Scientist: The target is a ferritin-like domain-containing protein from Alphaproteobacteria, with this sequence: MATNQKTLQDAFYETLKDIYYAEKQSVRALKKAAKSAQHKELKQAFEIHAEESGNQIERLQQVFEIIGKPARAKTCEAMQGLTSEMEEDLEDFGGGPAADAVLAGCAQAVEHYEIARYGTLKTWASQLGYKDAAKLLDETLQEEKKTDELLTQIAERINVEGMEGAEDDVGEEDEDDNDKVQTKGKGRRKSA

The starting minibinder is: QNSGRKVTLKDIAKQAALFIRLEALVDAAFAKNSKSPEYKRVQKEAIAAEDRLYDMLDEYKAQQ

Structure prediction before any mutation:
């Protein structure tokens, strides 16, 4: 007769399968985001983090090995929702002055989901006695936190450009902030 | 890769079946020796098959 009581050990394995799927989904979303991003710094951040997520996936495979279970993905509905909203926002704002600001925010939502999950997994691994697994999960947690900090820094700069270059006169103000959104009055010319 | 050709539900089903078979091979290789080159190789193949399946699903949704 199958047991009808699930333990923390079971929750750990189920959540590992969930985040394993989520990492693969996020890599796909990051690659699409990189293609859509207009600012080179944001595009590069997405490309680098997609590569990091590849390493994080391999790190998860080591965690599965430590607990004696095969690496297996389980559909993560939360990540599907987050990436679907990112796709919707790309359609709504794509090509416009606020597109990158919205994209960075969507990416940060993904990062915070992963921060929450890796924080939980790290704590459970420690409490279950999987010291090496907890260390591996913490390495990923710190990487996700760094990515979140980087995205905040980039967003603070690019969000300003989403305001249509707030000020733009012939007199040489903020012209280099938003060359793509050129509504020229006096003296301000499109640099293209 | 398959530029210009529409992805069908039959294409998706074939790719899903391949992925499922590769995951069974992963399980078998893992049970034998979880550190073997065979396990690592079949797992990379399973990963690639899954990635292609997701690509096909995305393309199918975009066709709707």
């Amino acid at each position: 007769m199958a047991t009808n009581q699930k333990t923390l050990q079971d929750a750990f394995y189920e959540t590992l399968k969930d985040i394993y799927y989520a990492e693969k989904q996020s890599v796909r979303a990051l690659k699409k985001a990189a293609k859509s991003a207009q600012h080179k710094e944001l595009k590069q951040a997405f490309e680098i983090h997609a590569e990091e997520s590849g390493n994080q996936i391999e790190r998860l495979q080591q965690v599965f090995e430590i607990i004696g279970k095969p690496a297996r993905a389980k559909t993560c509905e939360a990540m599907q929702g987050l990436t679907s909203e990112m796709e919707e926002d790309l359609e709504d704002f794509g090509g416009g002055p606020a597109a990158d600001a919205v994209l960075a925010g969507c990416a940060q939502a993904v990062e915070h989901y992963e921060i929450a999950r890796y924080g939980t997994l790290k704590t459970w691994a420690s409490q279950l006695g999987y010291k090496d697994a907890a260390k591996l999960l913490d390495e990923t947690l710190q990487e996700e936190k760094k990515t979140d900090e980087l995205l905040t820094q980039i967003a603070e700069r690019i969000n300003v450009e989403g305001m249509e270059g707030a000020e733009d006169d012939v007199g040489e103000e903020d012209e280099d902030d938003n060359d793509k959104v050129q509504t020229k009055g006096k003296g301000r010319r499109k640099s293209a | 890769q398959n530029s210009g050709r529409k992805v069908t539900l039959k294409d998706i089903a074939k790719q899903a079946a391949l992925f499922i078979r590769l995951e069974a091979l992963v399980d078998a290789a893992f049970a034998k020796n979880s550190k073997s080159p065979e396990y690592k190789r079949v797992q990379k193949e399973a990963i690639a098959a899954e990635d292609r399946l997701y690509d096909m699903l995305d393309e199918y949704k975009a066709q709707q």

Colleague: All structures and outcomes here are model predictions, untested by experiment.

Scientist: Binder D55, on helix 2, forms a salt bridge with target R28. What does D55Q do?

Colleague: It is predicted to be deleterious. No reliable binding pose emerges, perhaps because a neutral amide cannot replace the charge pairing with arginine.

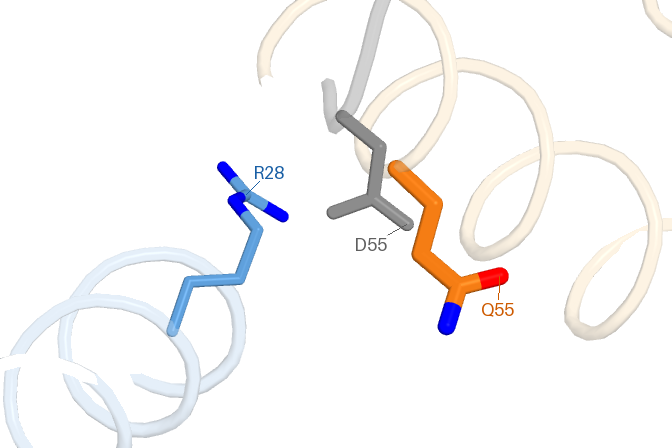
D55Q beside target R28, with the old side chain gray, the new one orange and target residues blue. Dashes in these pictures mark polar contacts in a single prediction; the text goes by what most predictions agree on, which may be fewer bonds.

Scientist: And Q43Y? That helix 2 glutamine only grazes target A71.

Colleague: A predicted loss, with no dependable pose. An aromatic ring may fit poorly against this target loop.

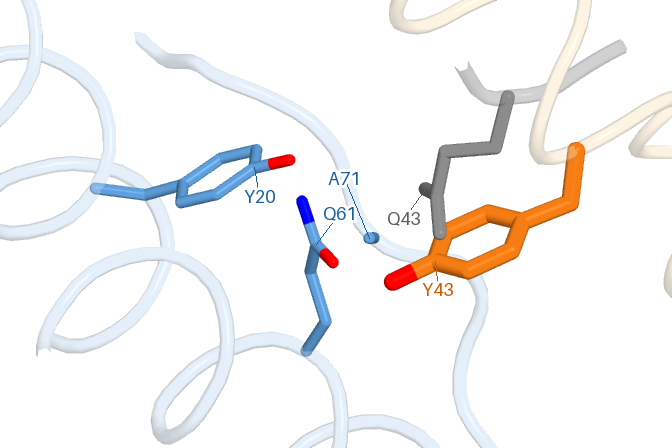
Q43Y with target Y20, Q61 and A71.

Scientist: Take F30Q+D51S+D55K+D58Q. F30, on helix 1, rests against target G68, K69 and P70. On helix 2, D51 makes a backbone hydrogen bond with target R28, while D55 and D58 form salt bridges to it.

Colleague: Predicted affinity falls sharply, and the placement is uncertain. Removing three acids and adding a lysine near R28 is a plausible cause, though the replacements cannot be judged separately.

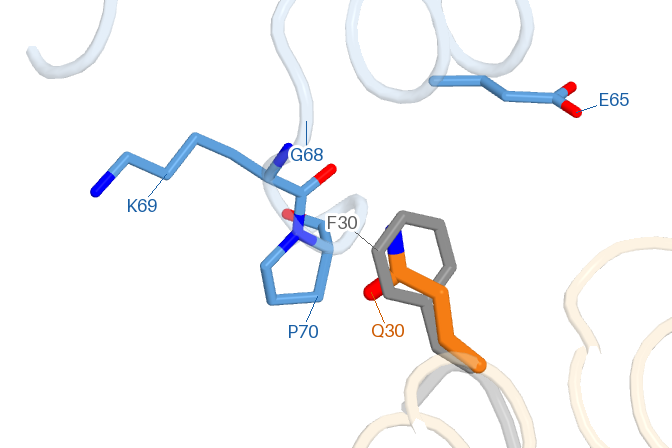
F30Q, overlaid on the earlier design's pose, with target E65, G68, K69 and P70.

Scientist: What about Y39F? This helix 2 tyrosine brushes target A71.

Colleague: A predicted gain, making this the working design. F39 lightly touches target P70, binder Q43 now hydrogen-bonds to the A71 backbone, and binder K61 pairs with target E87. Dropping the hydroxyl may let the binder settle better against the loop.

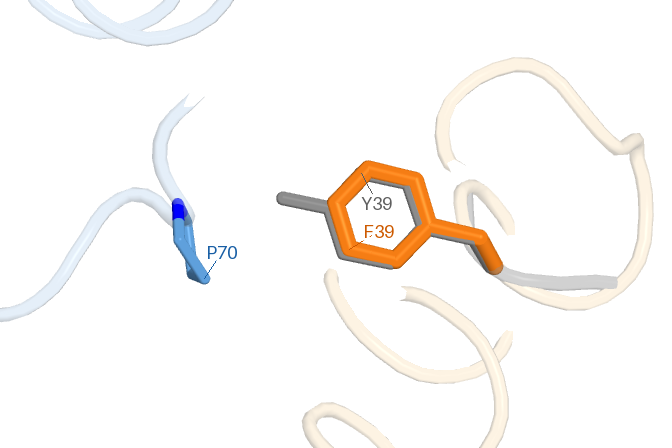
Y39F near target P70, with the old binder overlaid on the new pose.

Scientist: Y54, on helix 2, lies against target Y21, K24 and R28, with a backbone hydrogen bond to R28. How does Y54S fare?

Colleague: It is predicted to be damaging. Serine keeps the R28 contacts but loses Y21 and K24, so it is probably too small to cover this helical surface.

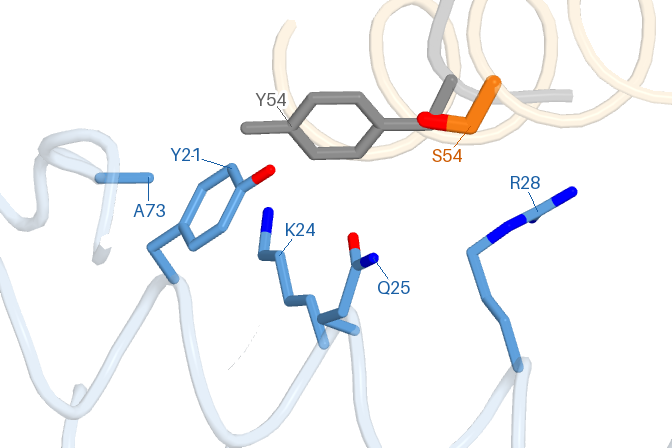
Y54S with target Y21, K24, Q25, R28 and A73.

Scientist: And Q43V, where the glutamine now hydrogen-bonds to the target's A71 backbone?

Colleague: A large predicted loss, without a trustworthy pose. Valine's short, nonpolar side chain cannot make that bond, which may explain it.

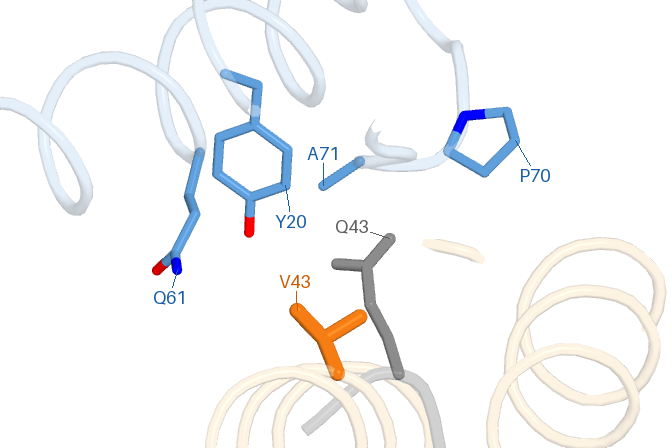
Q43V with target Y20, Q61, P70 and A71.

Scientist: What does Y54M do to the tyrosine's site against target Y21, K24 and R28?

Colleague: It is predicted to be beneficial and is carried forward. Methionine packs against K24 and R28. Binder D51 regains a backbone hydrogen bond with R28, although D58 loses its salt bridge there. A flexible hydrophobic chain may suit the hydrocarbon stems of lysine and arginine.

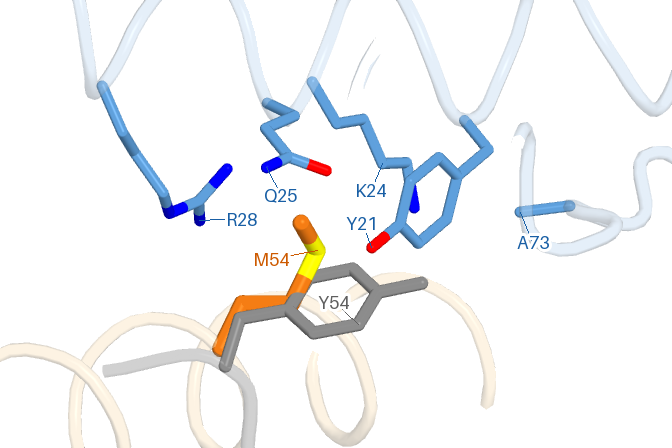
Y54M with target Y21, K24, Q25, R28 and A73.

Scientist: Consider V26W+F30V+E50A. On helix 1, V26 skims target P70 and R72, and F30 covers G68 through P70. E50, on helix 2, forms a salt bridge with target K24.

Colleague: The combination is predicted to be strongly deleterious, and no pose is convincing. Tryptophan might crowd the loop while valine leaves it uncovered, but no single replacement can be blamed.

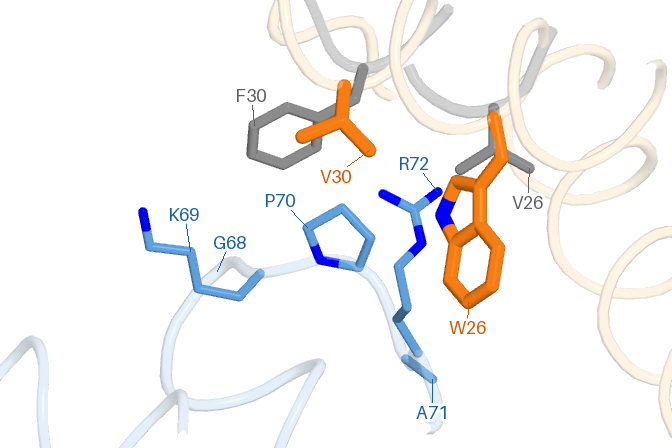
F30V and V26W, overlaid on the earlier design's pose, with target G68, K69, P70, A71 and R72.

Scientist: D51 has a salt bridge to target K24 and its backbone hydrogen bond with R28. What happens with D51V?

Colleague: Predicted affinity falls steeply, leaving the pose unresolved. These two basic residues probably need an acidic partner.

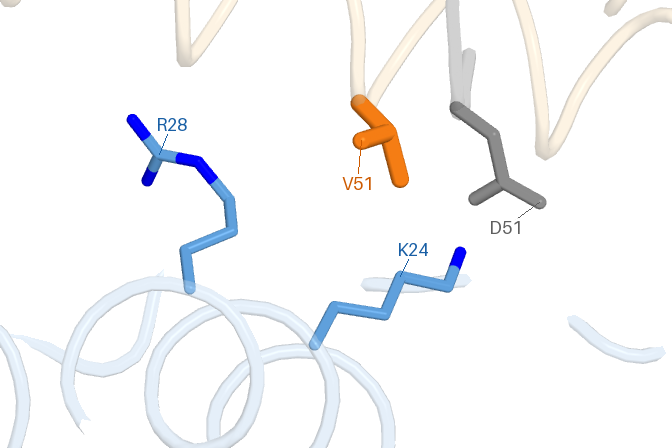
D51V with target K24 and R28.

Scientist: And F39L+E50R? F39 now sits against target P70, and E50 pairs with target K24.

Colleague: This is predicted to be highly damaging, with no reliable placement. Arginine could repel K24, and leucine could cover the proline less well; either may contribute.

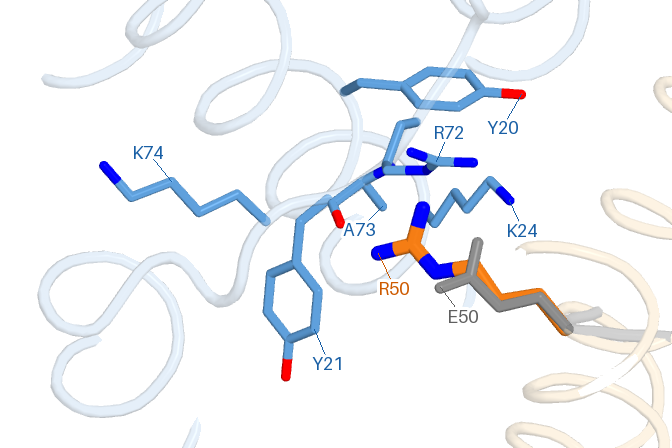
E50R, overlaid on the earlier design's pose, with target Y20, Y21, K24, R72, A73 and K74.

Scientist: What about Q43E, at the hydrogen bond to the target's A71 backbone?

Colleague: It is predicted to be neutral, so the working design keeps glutamine. Glutamate preserves the bond, and binder K40 gains a salt bridge with target E65. Similar reach and hydrogen-bonding ability likely explain why it serves where tyrosine and valine do not.

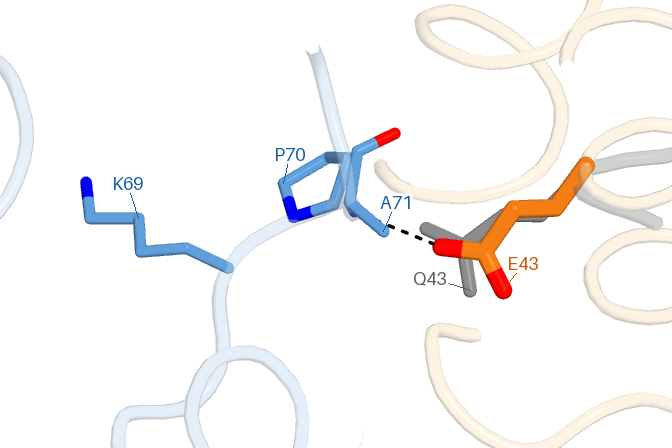
Q43E with target K69, P70 and A71.

Scientist: Take E50L+L57Q. E50 has its salt bridge to target K24, while L57, also on helix 2, has no lasting target contact.

Colleague: Predicted affinity rises, and both join the working design. L50 packs against K24, and Q57 stays out of contact. Binder E23 adds a backbone hydrogen bond with target R72, and M54 reaches target Q25. Leucine may cover the lysine's stem while D51 satisfies its charge, though the credit belongs to the pair.

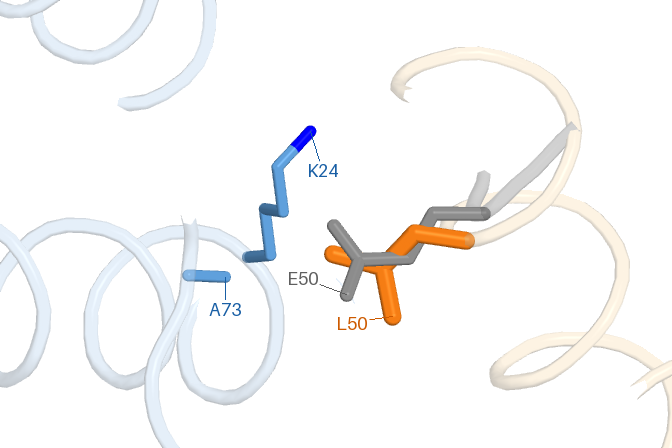
E50L with target K24 and A73.

Scientist: D51 now forms salt bridges with both target K24 and R28, besides the backbone bond. What of D51Y?

Colleague: A large predicted loss. Tyrosine hydrogen-bonds to K24 and leans against it, but both salt bridges vanish. New contacts from binder D27, L50 and M54 do not compensate. As with valine, the missing charge seems the likely cause.

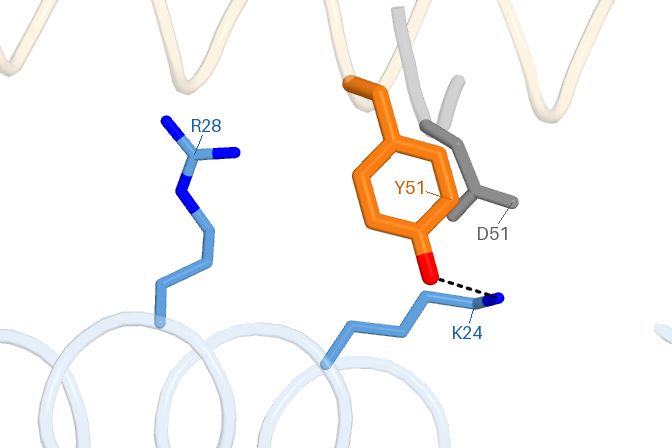
D51Y with target K24 and R28.

Scientist: How about F30H+Q43E+D58E+A62D? F30 covers target G68 through P70, and Q43 touches and hydrogen-bonds to A71. D58 now packs and pairs with target K32, while A62, on helix 2, has no persistent contact.

Colleague: The set is predicted to be advantageous and becomes the working design. H30 hydrogen-bonds to the G68 backbone while still touching P70, and E43 keeps the A71 bond. E58 rests against target R28 and pairs with K32, though it approaches the like-charged target E87. D62 also pairs with K32, and binder K40 with target E65. The added polar contacts may help, but only Q43E has appeared alone, and that was predicted to be neutral.

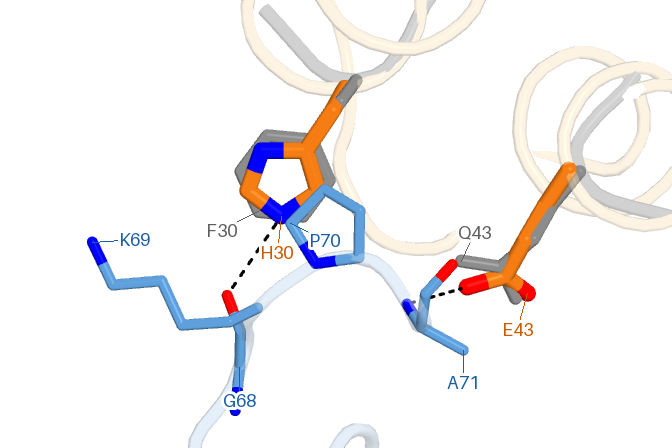
F30H and Q43E with target G68, K69, P70 and A71.

Scientist: And F19H+I20A+K61A? Binder F19 and I20, on helix 1, make no stable target contact. Binder K61, on helix 2, packs and pairs with target E87 but lies near the positive target K32.

Colleague: A predicted gain, and all three are kept. None of the new residues holds a target contact, and E58 no longer sits close to E87. Relieving like-charge encounters may outweigh the lost salt bridge. The contacts do not show what positions 19 and 20 contribute.

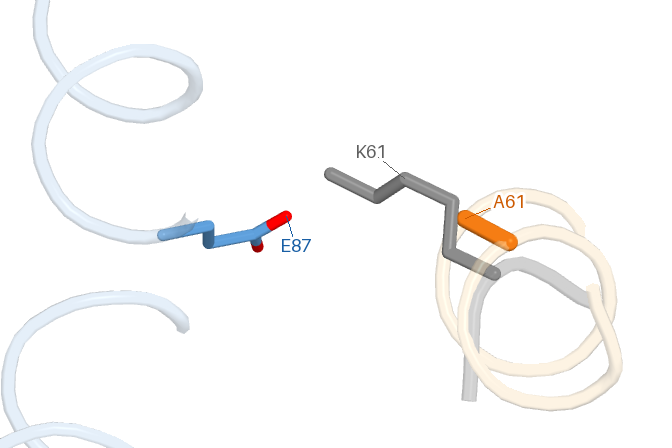
K61A with target E87.

Scientist: M54 lies against target Y21, K24, Q25 and R28. What does M54L do?

Colleague: It is predicted to be tolerated, with no clear change, so methionine stays. Leucine keeps all those contacts except Q25, suggesting that either medium-sized hydrophobic chain fits.

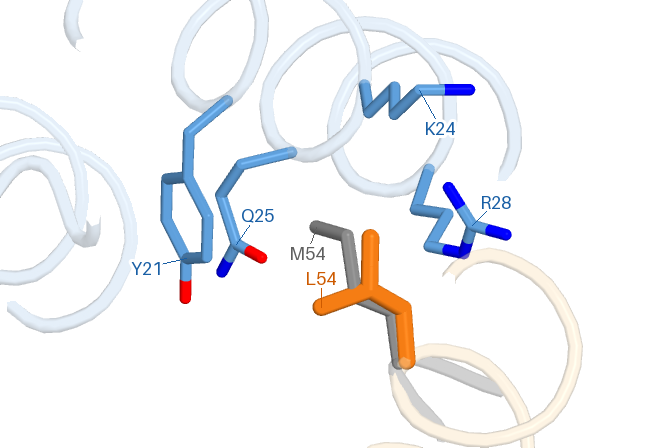
M54L with target Y21, K24, Q25 and R28.

Scientist: Which design is best overall?

Colleague: The working design completed by F19H+I20A+K61A. It is predicted to bind far better than the start, with a confidently modelled interface. Its sequence is: QNSGRKVTLKDIAKQAALHARLEALVDAAHAKNSKSPEFKRVEKEAIAALDRLMDMQEEYADQQ

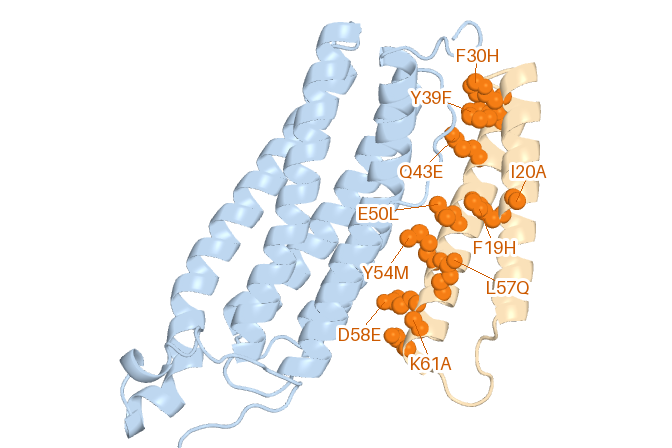
The final complex, with the target pale blue, the binder pale orange and side chains differing from the start as orange spheres.

Scientist: So what does this target want from a binder?

Colleague: The predictions favor acids facing its basic helix: binder D51 for K24, D55 for R28 and, less certainly, D62 for K32, with E58 lying against R28. Beside them, position 54 suits methionine or leucine, and L50 can pack against K24.

Along the target's loop, the favored design pairs binder E23 and D27 with R72, although neither is varied here. Binder V26, H30 and F39 surround P70, with H30 also bonding to the G68 backbone. Position 43 needs glutamine or glutamate to reach the A71 backbone.

The predictions argue against removing the charge at 51 or 55, shrinking 54 to serine, or putting valine or tyrosine at 43. Positive residues facing K24, R28 or K32 also look unfavorable, though that evidence comes only from combined replacements.